# Maturing a nanobody against a bacterial transporter, one mutation at a time

## The two chains and the site

The target is a transporter from Gammaproteobacteria, and the chain shown may be only one domain of it.

Target sequence: MERRPLFFSVLLVAGWSACTGAQAQAGGSVDEIARKLQDPGAAMVSVPFQYNYLGSAGPGGDYDNQQFKVQPVIPFVGERGKFLLRPILPYQWNEFPERRHGFGDLFVQGYYIPTHPGQERATEIGFGAAAMIDTAGHDSLGTGKYSLGPAFILVHKAGKWTLGMLGNHLWSVGGDRDRDDVVITNVQPFVAYSLPKGWAINSTSEISYNWEAASGDRWTVPLGLTASKVVPIGRMPVSFGFGGFYNVERPEYANRWTARLSVTLVFPE

The binder is a nanobody, a single antibody domain that reaches its target mainly through three loops, CDR1, CDR2 and CDR3.

Starting nanobody: EVQLVESGGGLVQAGESLRLSCAASGSSISSINVGWYRQPPGKQREGVAAIIQFGLKFYAESVKGRFAISKANAKNTVYLQMNSLRPEDTAVYYCKVGVGGRDYWGQGTQVTVSS

This is the structural model for those sequences.
Amino acid sequence: MERRPLFFSVLLVAGWSACTGAQAQAGGSVDEIARKLQDPGAAMVSVPFQYNYLGSAGPGGDYDNQQFKVQPVIPFVGERGKFLLRPILPYQWNEFPERRHGFGDLFVQGYYIPTHPGQERATEIGFGAAAMIDTAGHDSLGTGKYSLGPAFILVHKAGKWTLGMLGNHLWSVGGDRDRDDVVITNVQPFVAYSLPKGWAINSTSEISYNWEAASGDRWTVPLGLTASKVVPIGRMPVSFGFGGFYNVERPEYANRWTARLSVTLVFPE
Amino acid sequence: EVQLVESGGGLVQAGESLRLSCAASGSSISSINVGWYRQPPGKQREGVAAIIQFGLKFYAESVKGRFAISKANAKNTVYLQMNSLRPEDTAVYYCKVGVGGRDYWGQGTQVTVSS
């Protein structure tokens, strides 16, 4: 098995490179940074580190899984709009379906939002693509497939509210012929409310629909809340978040609930 | 209405192999969760193996490495290959499929492993 030390180095270098302009803005309003972090279309570099405890999985609800994600947000601002690159790399510690730890499949989203930064509107719409890349270290940690398809982003801002939706649809286009095809729709509605002193409350539902599953096992629908606070640590704003989710719909053997902790490094420009 | 018919059970000696089959009718098994359960004498029914979303396979610890679950979509049939059988594997084996939020079970097939 090939070691992956260069993978971590690439993520650190990307974060470091984005850091060069942050100093002038690091002492600015923590409220503005906290508000921008609730906007997935914001042209602000950030690197969320997210820990999830996935409770009551498997037969009888007797298994728990753990997941750690690194989710850089990398904007590219141009004259006609902005492009956002959002890679997500999971590392998993599973009890179910087998005791295994390692990387999962890399998920990458790219969005183009045609609104010029100086002409921003209360409502922004963007379009792009998403891909799931077969980077899992073991068969039980991923789909075994390369999948891709269209994606969209919708953001509406009204006072202290930030709300909207991300969505994508994926079809498998390659990978292990012995594994099932992937046809999945992901939709992520969100609503966030900004509070003083860098606080925010967010409800984001990462909804999925697996078209290849039986009709009773197609939906995953989590409901929950997170709270976060931006704190200046030296010259770097850092957001600390925590929350929990309950799957009101889930496939057989999927976890019932999730506890979440997050630390987000922010590199404002 | 989904109907399941198990076959392939019988009496074997420890160390031998059996292959169980479960023929489904009334619905395709290509997109549904399928599994095998067993009920040992005097005990509650327990899960043995399953195929779940994305083709992932689950095995109980007591059978891991010895049993293999598979399905043939063209034949609408689920299989359980049971190798290196032990006397404690003696049970009635049931096929299960989940469709539309409902579970459907076969009638069961007896597997007896003698020492």

Both chains are numbered sequentially from the first residue shown, not by an antibody scheme.

The modelled site is built mostly from target loops, with a few strand and helix residues. CDR2 covers the most ground. Its F54 sits against T143, V182 and N210 of the target, F58 lies on P59, F96 and P97, and Q53 hydrogen-bonds to N210 and to the backbone of D217. CDR1 sits near A214, D217 and E252. In CDR3, K96 forms a salt bridge with E252, while D103 lies near that same acid.

Each round applies one or two mutations to the parent, the best design so far, and a variant replaces the parent only if it is predicted to bind better. Structures and outcomes alike come from computation, not the bench, and real binding may differ.

## CDR2 and its neighbors in CDR1 and CDR3

Round one is G100A, in CDR3. If the nanobody undergoes G100A, its complex with the target is predicted to form about as readily, so the parent stays. G100 only grazes the target's S215 and G216, and A100 still grazes S215. One added methyl group probably changes too little to matter.

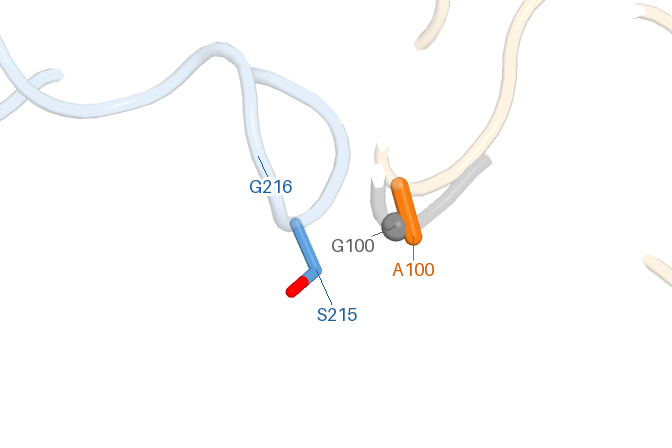
G100A in CDR3 near target residues S215 and G216, with the old side chain in gray, the new one in orange and the target in blue. These views use one predicted model apiece and draw its polar contacts as dashes; the text follows the consensus of the predictions, so the two can differ.

Round two pairs I32L in CDR1 with F54V in CDR2. Predicted affinity after I32L/F54V stands below that of the parent, which is kept. In the parent, I32 rests on A214, while F54 lies against T143, V182 and N210 and its backbone hydrogen-bonds to R179. The model gives no trustworthy placement for the variant, so its new contacts can't be read. Valine is much smaller than phenylalanine and probably fills the F54 site poorly, though I32L may share the blame.

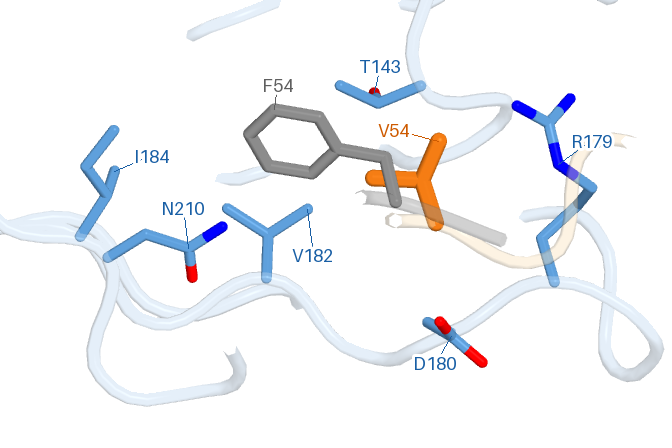
F54V in CDR2, with target residues T143, V182 and N210 among those drawn.

Round three is F54N/F58Y, both in CDR2. The predicted effect of F54N/F58Y on binding is detrimental, and the parent stands. F54 keeps the contacts just described, and F58 covers P59, F96 and P97 of the target. The variant's pose is again too uncertain to interpret. Asparagine is small and polar where the parent has a large aromatic ring, a likely handicap, but the pair can't be separated here.

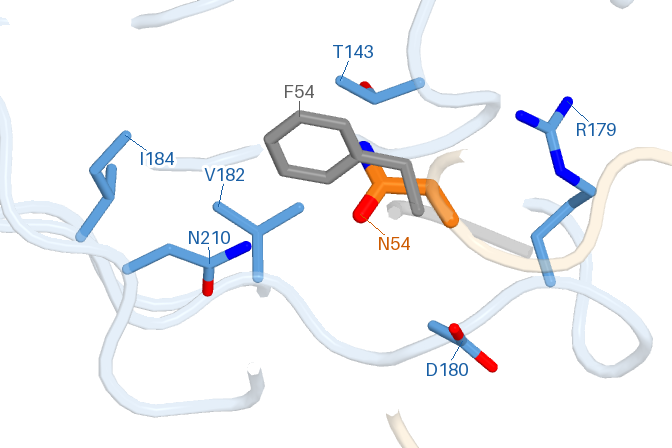
F54N in CDR2, with target residues T143, V182 and N210 among those drawn.

Round four is L56D/F58M, also in CDR2. The way I see it, L56D/F58M is a predicted loss for binding, and it is not carried forward. L56 touches the target's S140, and F58 lies over P59, F96 and P97. No reliable pose shows what replaces them. A charged aspartate probably suits L56's place poorly, yet methionine also removes an aromatic ring, so the cause stays open.

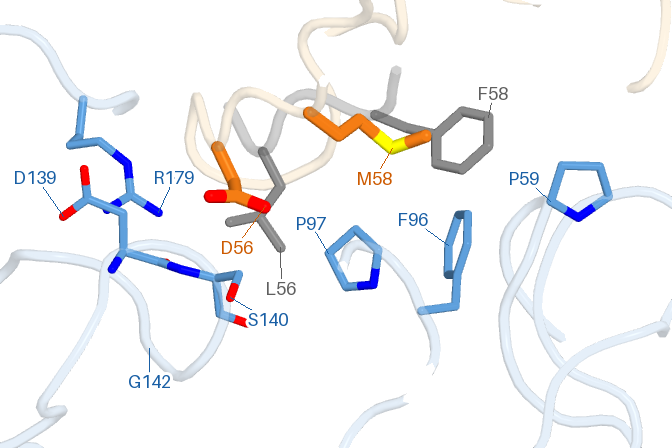
L56D and F58M in CDR2, with target residues P59, F96, P97 and S140 among those drawn.

Round five is S31D/F54Y, in CDR1 and CDR2. If the nanobody undergoes S31D/F54Y, its complex with the target is expected to form about as readily, and the parent is unchanged. Y54 still packs against T143 and V182 and keeps its backbone hydrogen bond to R179, but loses N210. D31 keeps the backbone pairing with A214 while bringing a negative charge close to the target's E212. Tyrosine probably serves here because it keeps the aromatic ring, though one mutation could be masking the other.

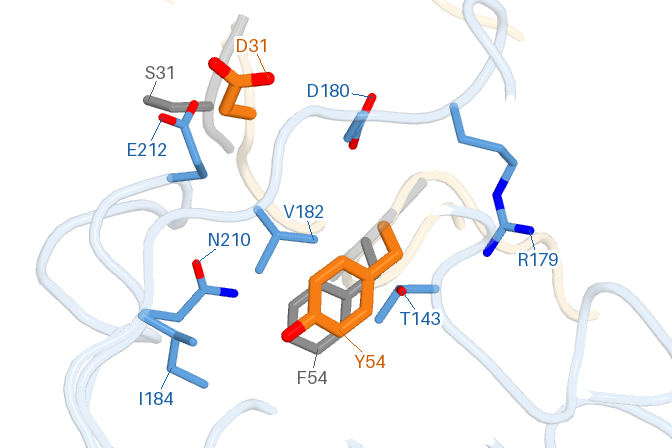
S31D in CDR1 and F54Y in CDR2, with target residues E212, T143 and V182 among those drawn.

## The central stretch of CDR2

Round six is G55A/L56F. Predicted affinity after G55A/L56F stands below that of the parent, which remains in place. The backbone of G55 hydrogen-bonds to the target's D180, and L56 touches S140. The variant has no dependable pose, and the parent's contacts don't show which of the two enlarged side chains does the harm.

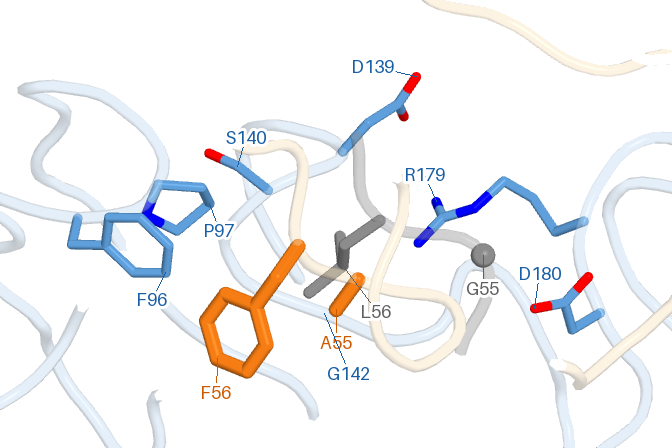
G55A and L56F in CDR2, with target residues D180 and S140 among those drawn.

Round seven is Q53S, alone. The predicted effect of Q53S on binding is detrimental, so glutamine stays. The side chain of Q53 hydrogen-bonds to N210 and to the backbone of D217, and it also packs on P251. Serine is polar too, but probably too short to cover the same ground; the model offers no firm pose to check this.

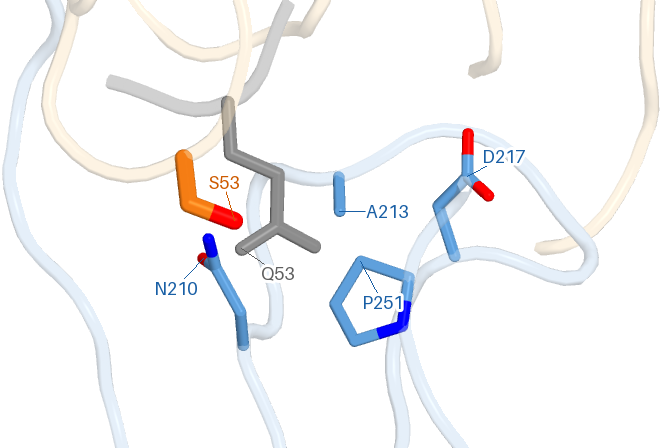
Q53S in CDR2 beside target residues N210, A213, D217 and P251.

Round eight is F54L/G100H, in CDR2 and CDR3. The way I see it, F54L/G100H is a predicted loss for binding, and the parent holds. F54 fills its place among T143, V182 and N210, whereas G100 only skims S215 and G216. The new pose can't be trusted. Leucine is greasy but not aromatic, which may not be enough at F54, although histidine could also contribute.

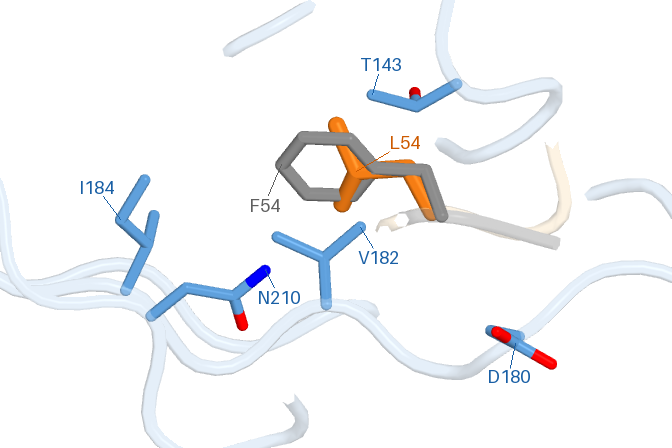
F54L in CDR2, with target residues T143, V182 and N210 among those drawn.

Round nine is F54G, alone. If the nanobody undergoes F54G, its complex with the target is predicted to form less readily, and F54 is retained. Glycine has no side chain to offer T143, V182 and N210. With nothing else changed, the loss points to the phenylalanine side chain itself, even though the variant's pose is unclear.

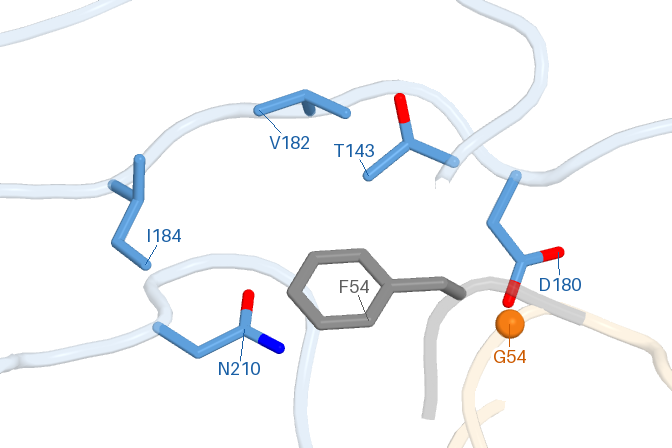
F54G in CDR2, with target residues T143, V182 and N210 among those drawn.

## CDR3 and the outer part of CDR2

Round ten is G98R, in CDR3. Predicted affinity after G98R stands far above that of the parent, and R98 is carried forward. G98 merely brushed the target's A214; R98 packs against E252. Q53 also gains a hydrogen bond to the side chain of D217, while F54 gives up its contact with N210. A long, positively charged side chain probably suits this acidic neighborhood.

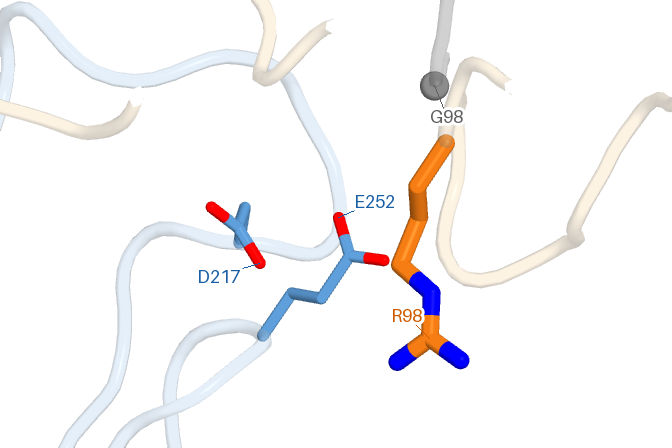
G98R in CDR3 beside target residues D217 and E252.

Round eleven is F58W, in CDR2. The predicted effect of F58W on binding is neutral, and the parent keeps its phenylalanine. W58 covers the same four target residues as F58, namely P59, Y63, F96 and P97, and adds a hydrogen bond to Y63. One large aromatic side chain seems able to stand in for the other, with no visible profit from the extra bond.

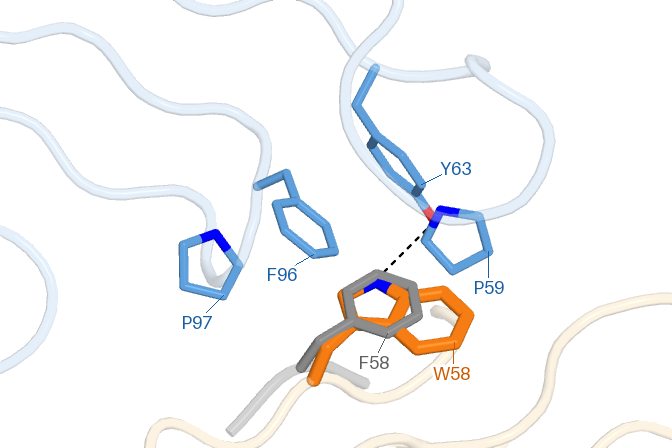
F58W in CDR2 beside target residues P59, Y63, F96 and P97.

Round twelve is L56T, in CDR2. The way I see it, L56T is a predicted loss for binding, and leucine stays. T56 still touches the same target residues as L56, P97 and S140. Elsewhere, N33 and Q53 lose their hydrogen bonds to the side chain of D217, while G101 gains a backbone pairing with S215. Threonine is smaller and more polar, so it probably makes a weaker greasy contact.

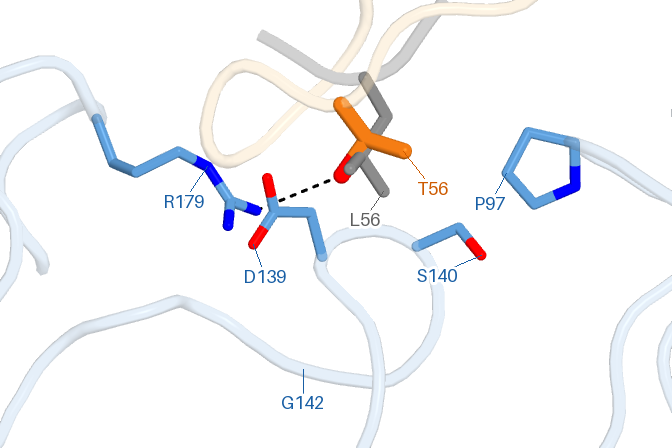
L56T in CDR2, with target residues P97 and S140 among those drawn.

Round thirteen is I52F/Q53L, again in CDR2. If the nanobody undergoes I52F/Q53L, its complex with the target is predicted to form far less readily, and the parent stands. I52 packs on F96, P97 and Y253. Q53 hydrogen-bonds to N210 and to both the side chain and backbone of D217, and rests on A213 and P251. The variant has no reliable pose. Leucine's side chain can't hydrogen-bond, a probable cost, but the share owed to I52F is unknown.

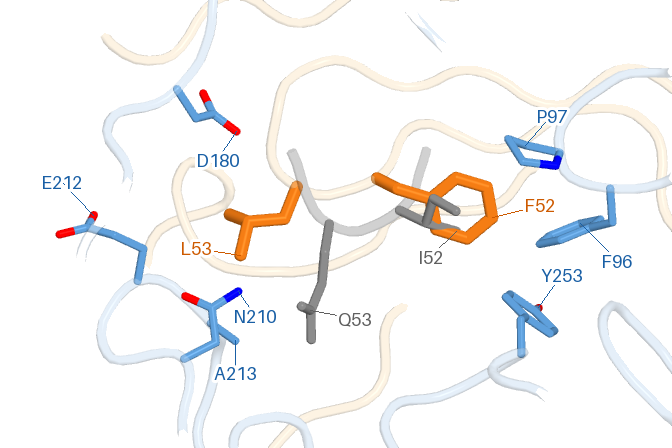
I52F and Q53L in CDR2, with target residues F96, Y253, N210 and A213 among those drawn.

## CDR1 opposite the target's acids

Round fourteen is N33D/F58Y, in CDR1 and CDR2. Predicted affinity after N33D/F58Y stands below that of the parent, which is kept. N33 hydrogen-bonds to D217 and E252; D33 instead sets a negative charge beside those two acids, and Q53 loses its bond to the side chain of D217. Y58 retains all of F58's contacts and adds a hydrogen bond to Y63. Repulsion at position 33 is the likelier problem, though the pair isn't separated.

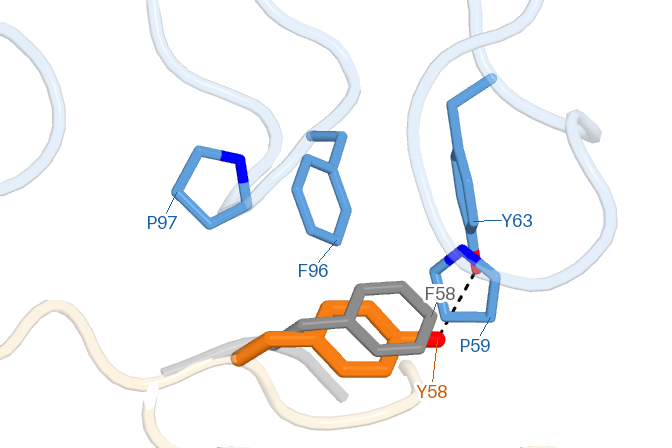
F58Y in CDR2 beside target residues P59, Y63, F96 and P97.

Round fifteen is N33Q/G101Y, in CDR1 and CDR3. The predicted effect of N33Q/G101Y on binding is favorable, and both mutations join the parent. Q33 hydrogen-bonds to D217 and to the backbone of E252. Y101 packs on G216, where G101 only grazed S215 and G216. Q53 gives up A213 and its bond to the side chain of D217. The larger side chain at 101 may help by covering more of the target, but the gain belongs to the pair.

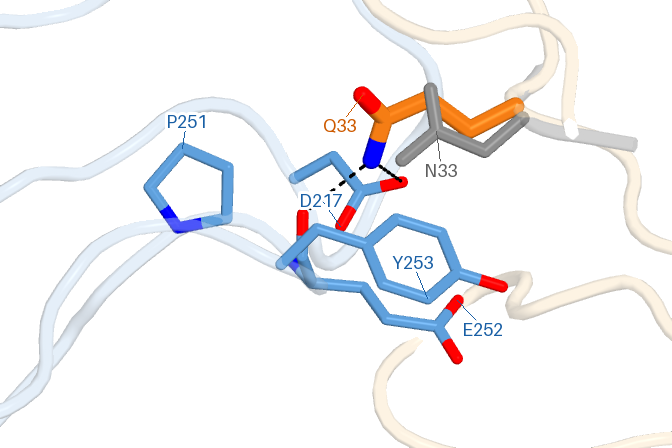
N33Q in CDR1, with target residues D217 and E252 among those drawn.

Round sixteen is S31K/Q33I, both in CDR1. The way I see it, S31K/Q33I is a predicted gain for binding, and the double mutant becomes the parent. K31 keeps the backbone pairing with A214, packs on E212 and A213, and forms a salt bridge with E212. I33 trades Q33's hydrogen bonds for packing on D217 and Y253. R98 now forms a salt bridge with D217 and hydrogen-bonds to the backbone of G216. Lysine's charge, opposite to that of E212, is a plausible source of the gain, though isoleucine may contribute.

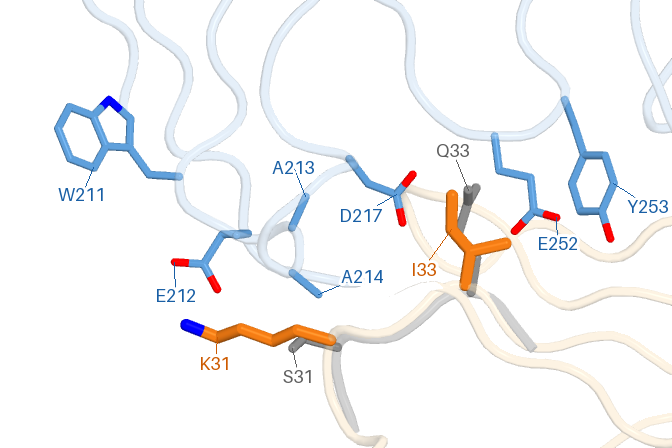
S31K and Q33I in CDR1, with target residues E212, D217 and Y253 among those drawn.

## The F54 site and the tip of CDR3

Round seventeen is F54W/G100D, in CDR2 and CDR3. If the nanobody undergoes F54W/G100D, its complex with the target is predicted to form about as readily, and the parent stays. W54 leaves T143 but packs on V182, I184 and N210. D100 keeps the backbone pairing with S215 and adds another hydrogen bond to it. Against that, Q53 loses N210, and R98 loses both its salt bridge with D217 and its bond to G216. These gains and losses may roughly cancel.

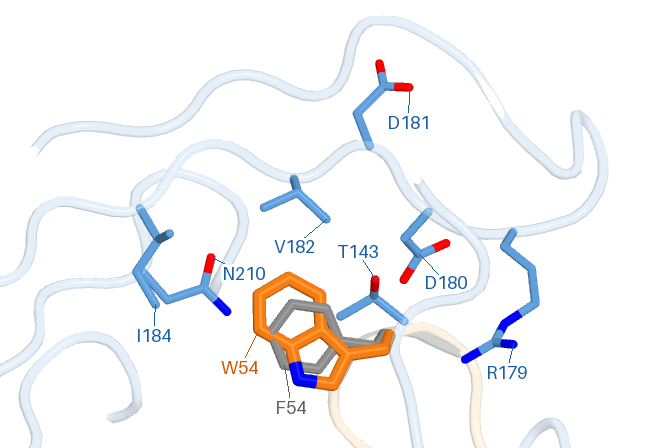
F54W in CDR2, with target residues T143, V182, I184 and N210 among those drawn.

The best design overall is therefore the round-sixteen parent, carrying S31K, N33I, G98R and G101Y. It is predicted to bind far better than the starting nanobody.

Final nanobody: EVQLVESGGGLVQAGESLRLSCAASGSSISKIIVGWYRQPPGKQREGVAAIIQFGLKFYAESVKGRFAISKANAKNTVYLQMNSLRPEDTAVYYCKVRVGYRDYWGQGTQVTVSS

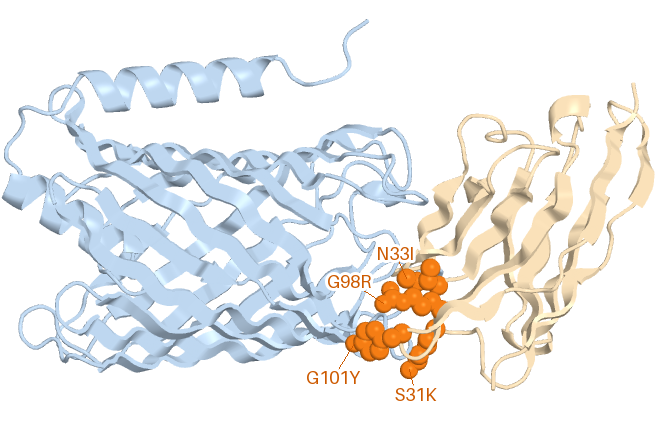
The whole final complex, with the target in pale blue, the binder in pale orange and the side chains that differ from the start as orange spheres.

## What this target wants from a binder

The predictions favor a CDR2 that stays greasy and aromatic at its contact points. Position 54 wants a large aromatic side chain: glycine alone is costly, and valine, asparagine and leucine all appear in losing pairs, while tyrosine and tryptophan hold level in theirs. Position 58 accepts tryptophan in place of phenylalanine; tyrosine and methionine were tried only alongside other mutations, so their own effects are unsettled. Position 56 is best left as leucine, since threonine alone does worse. Position 53 wants glutamine, long enough to pack and able to hydrogen-bond.

Around the target's E212, D217 and E252, the predictions favor positive charge. G98R shows this most clearly, because it was tested alone. K31 fits the same picture, but it came together with Q33I. Position 33 can be polar or greasy in winning pairs, while aspartate there, facing two acids, is best avoided. Tyrosine at 101 is promising, though never isolated. Position 100 tolerates alanine and has little to show for larger changes.

Some questions stay open. I32, I52 and G55 were changed only in losing pairs, so their own importance is unproven. K96, with its salt bridge to E252, looks worth keeping, and D103, a negative charge near that same acid, looks like a weak point, but neither was tested.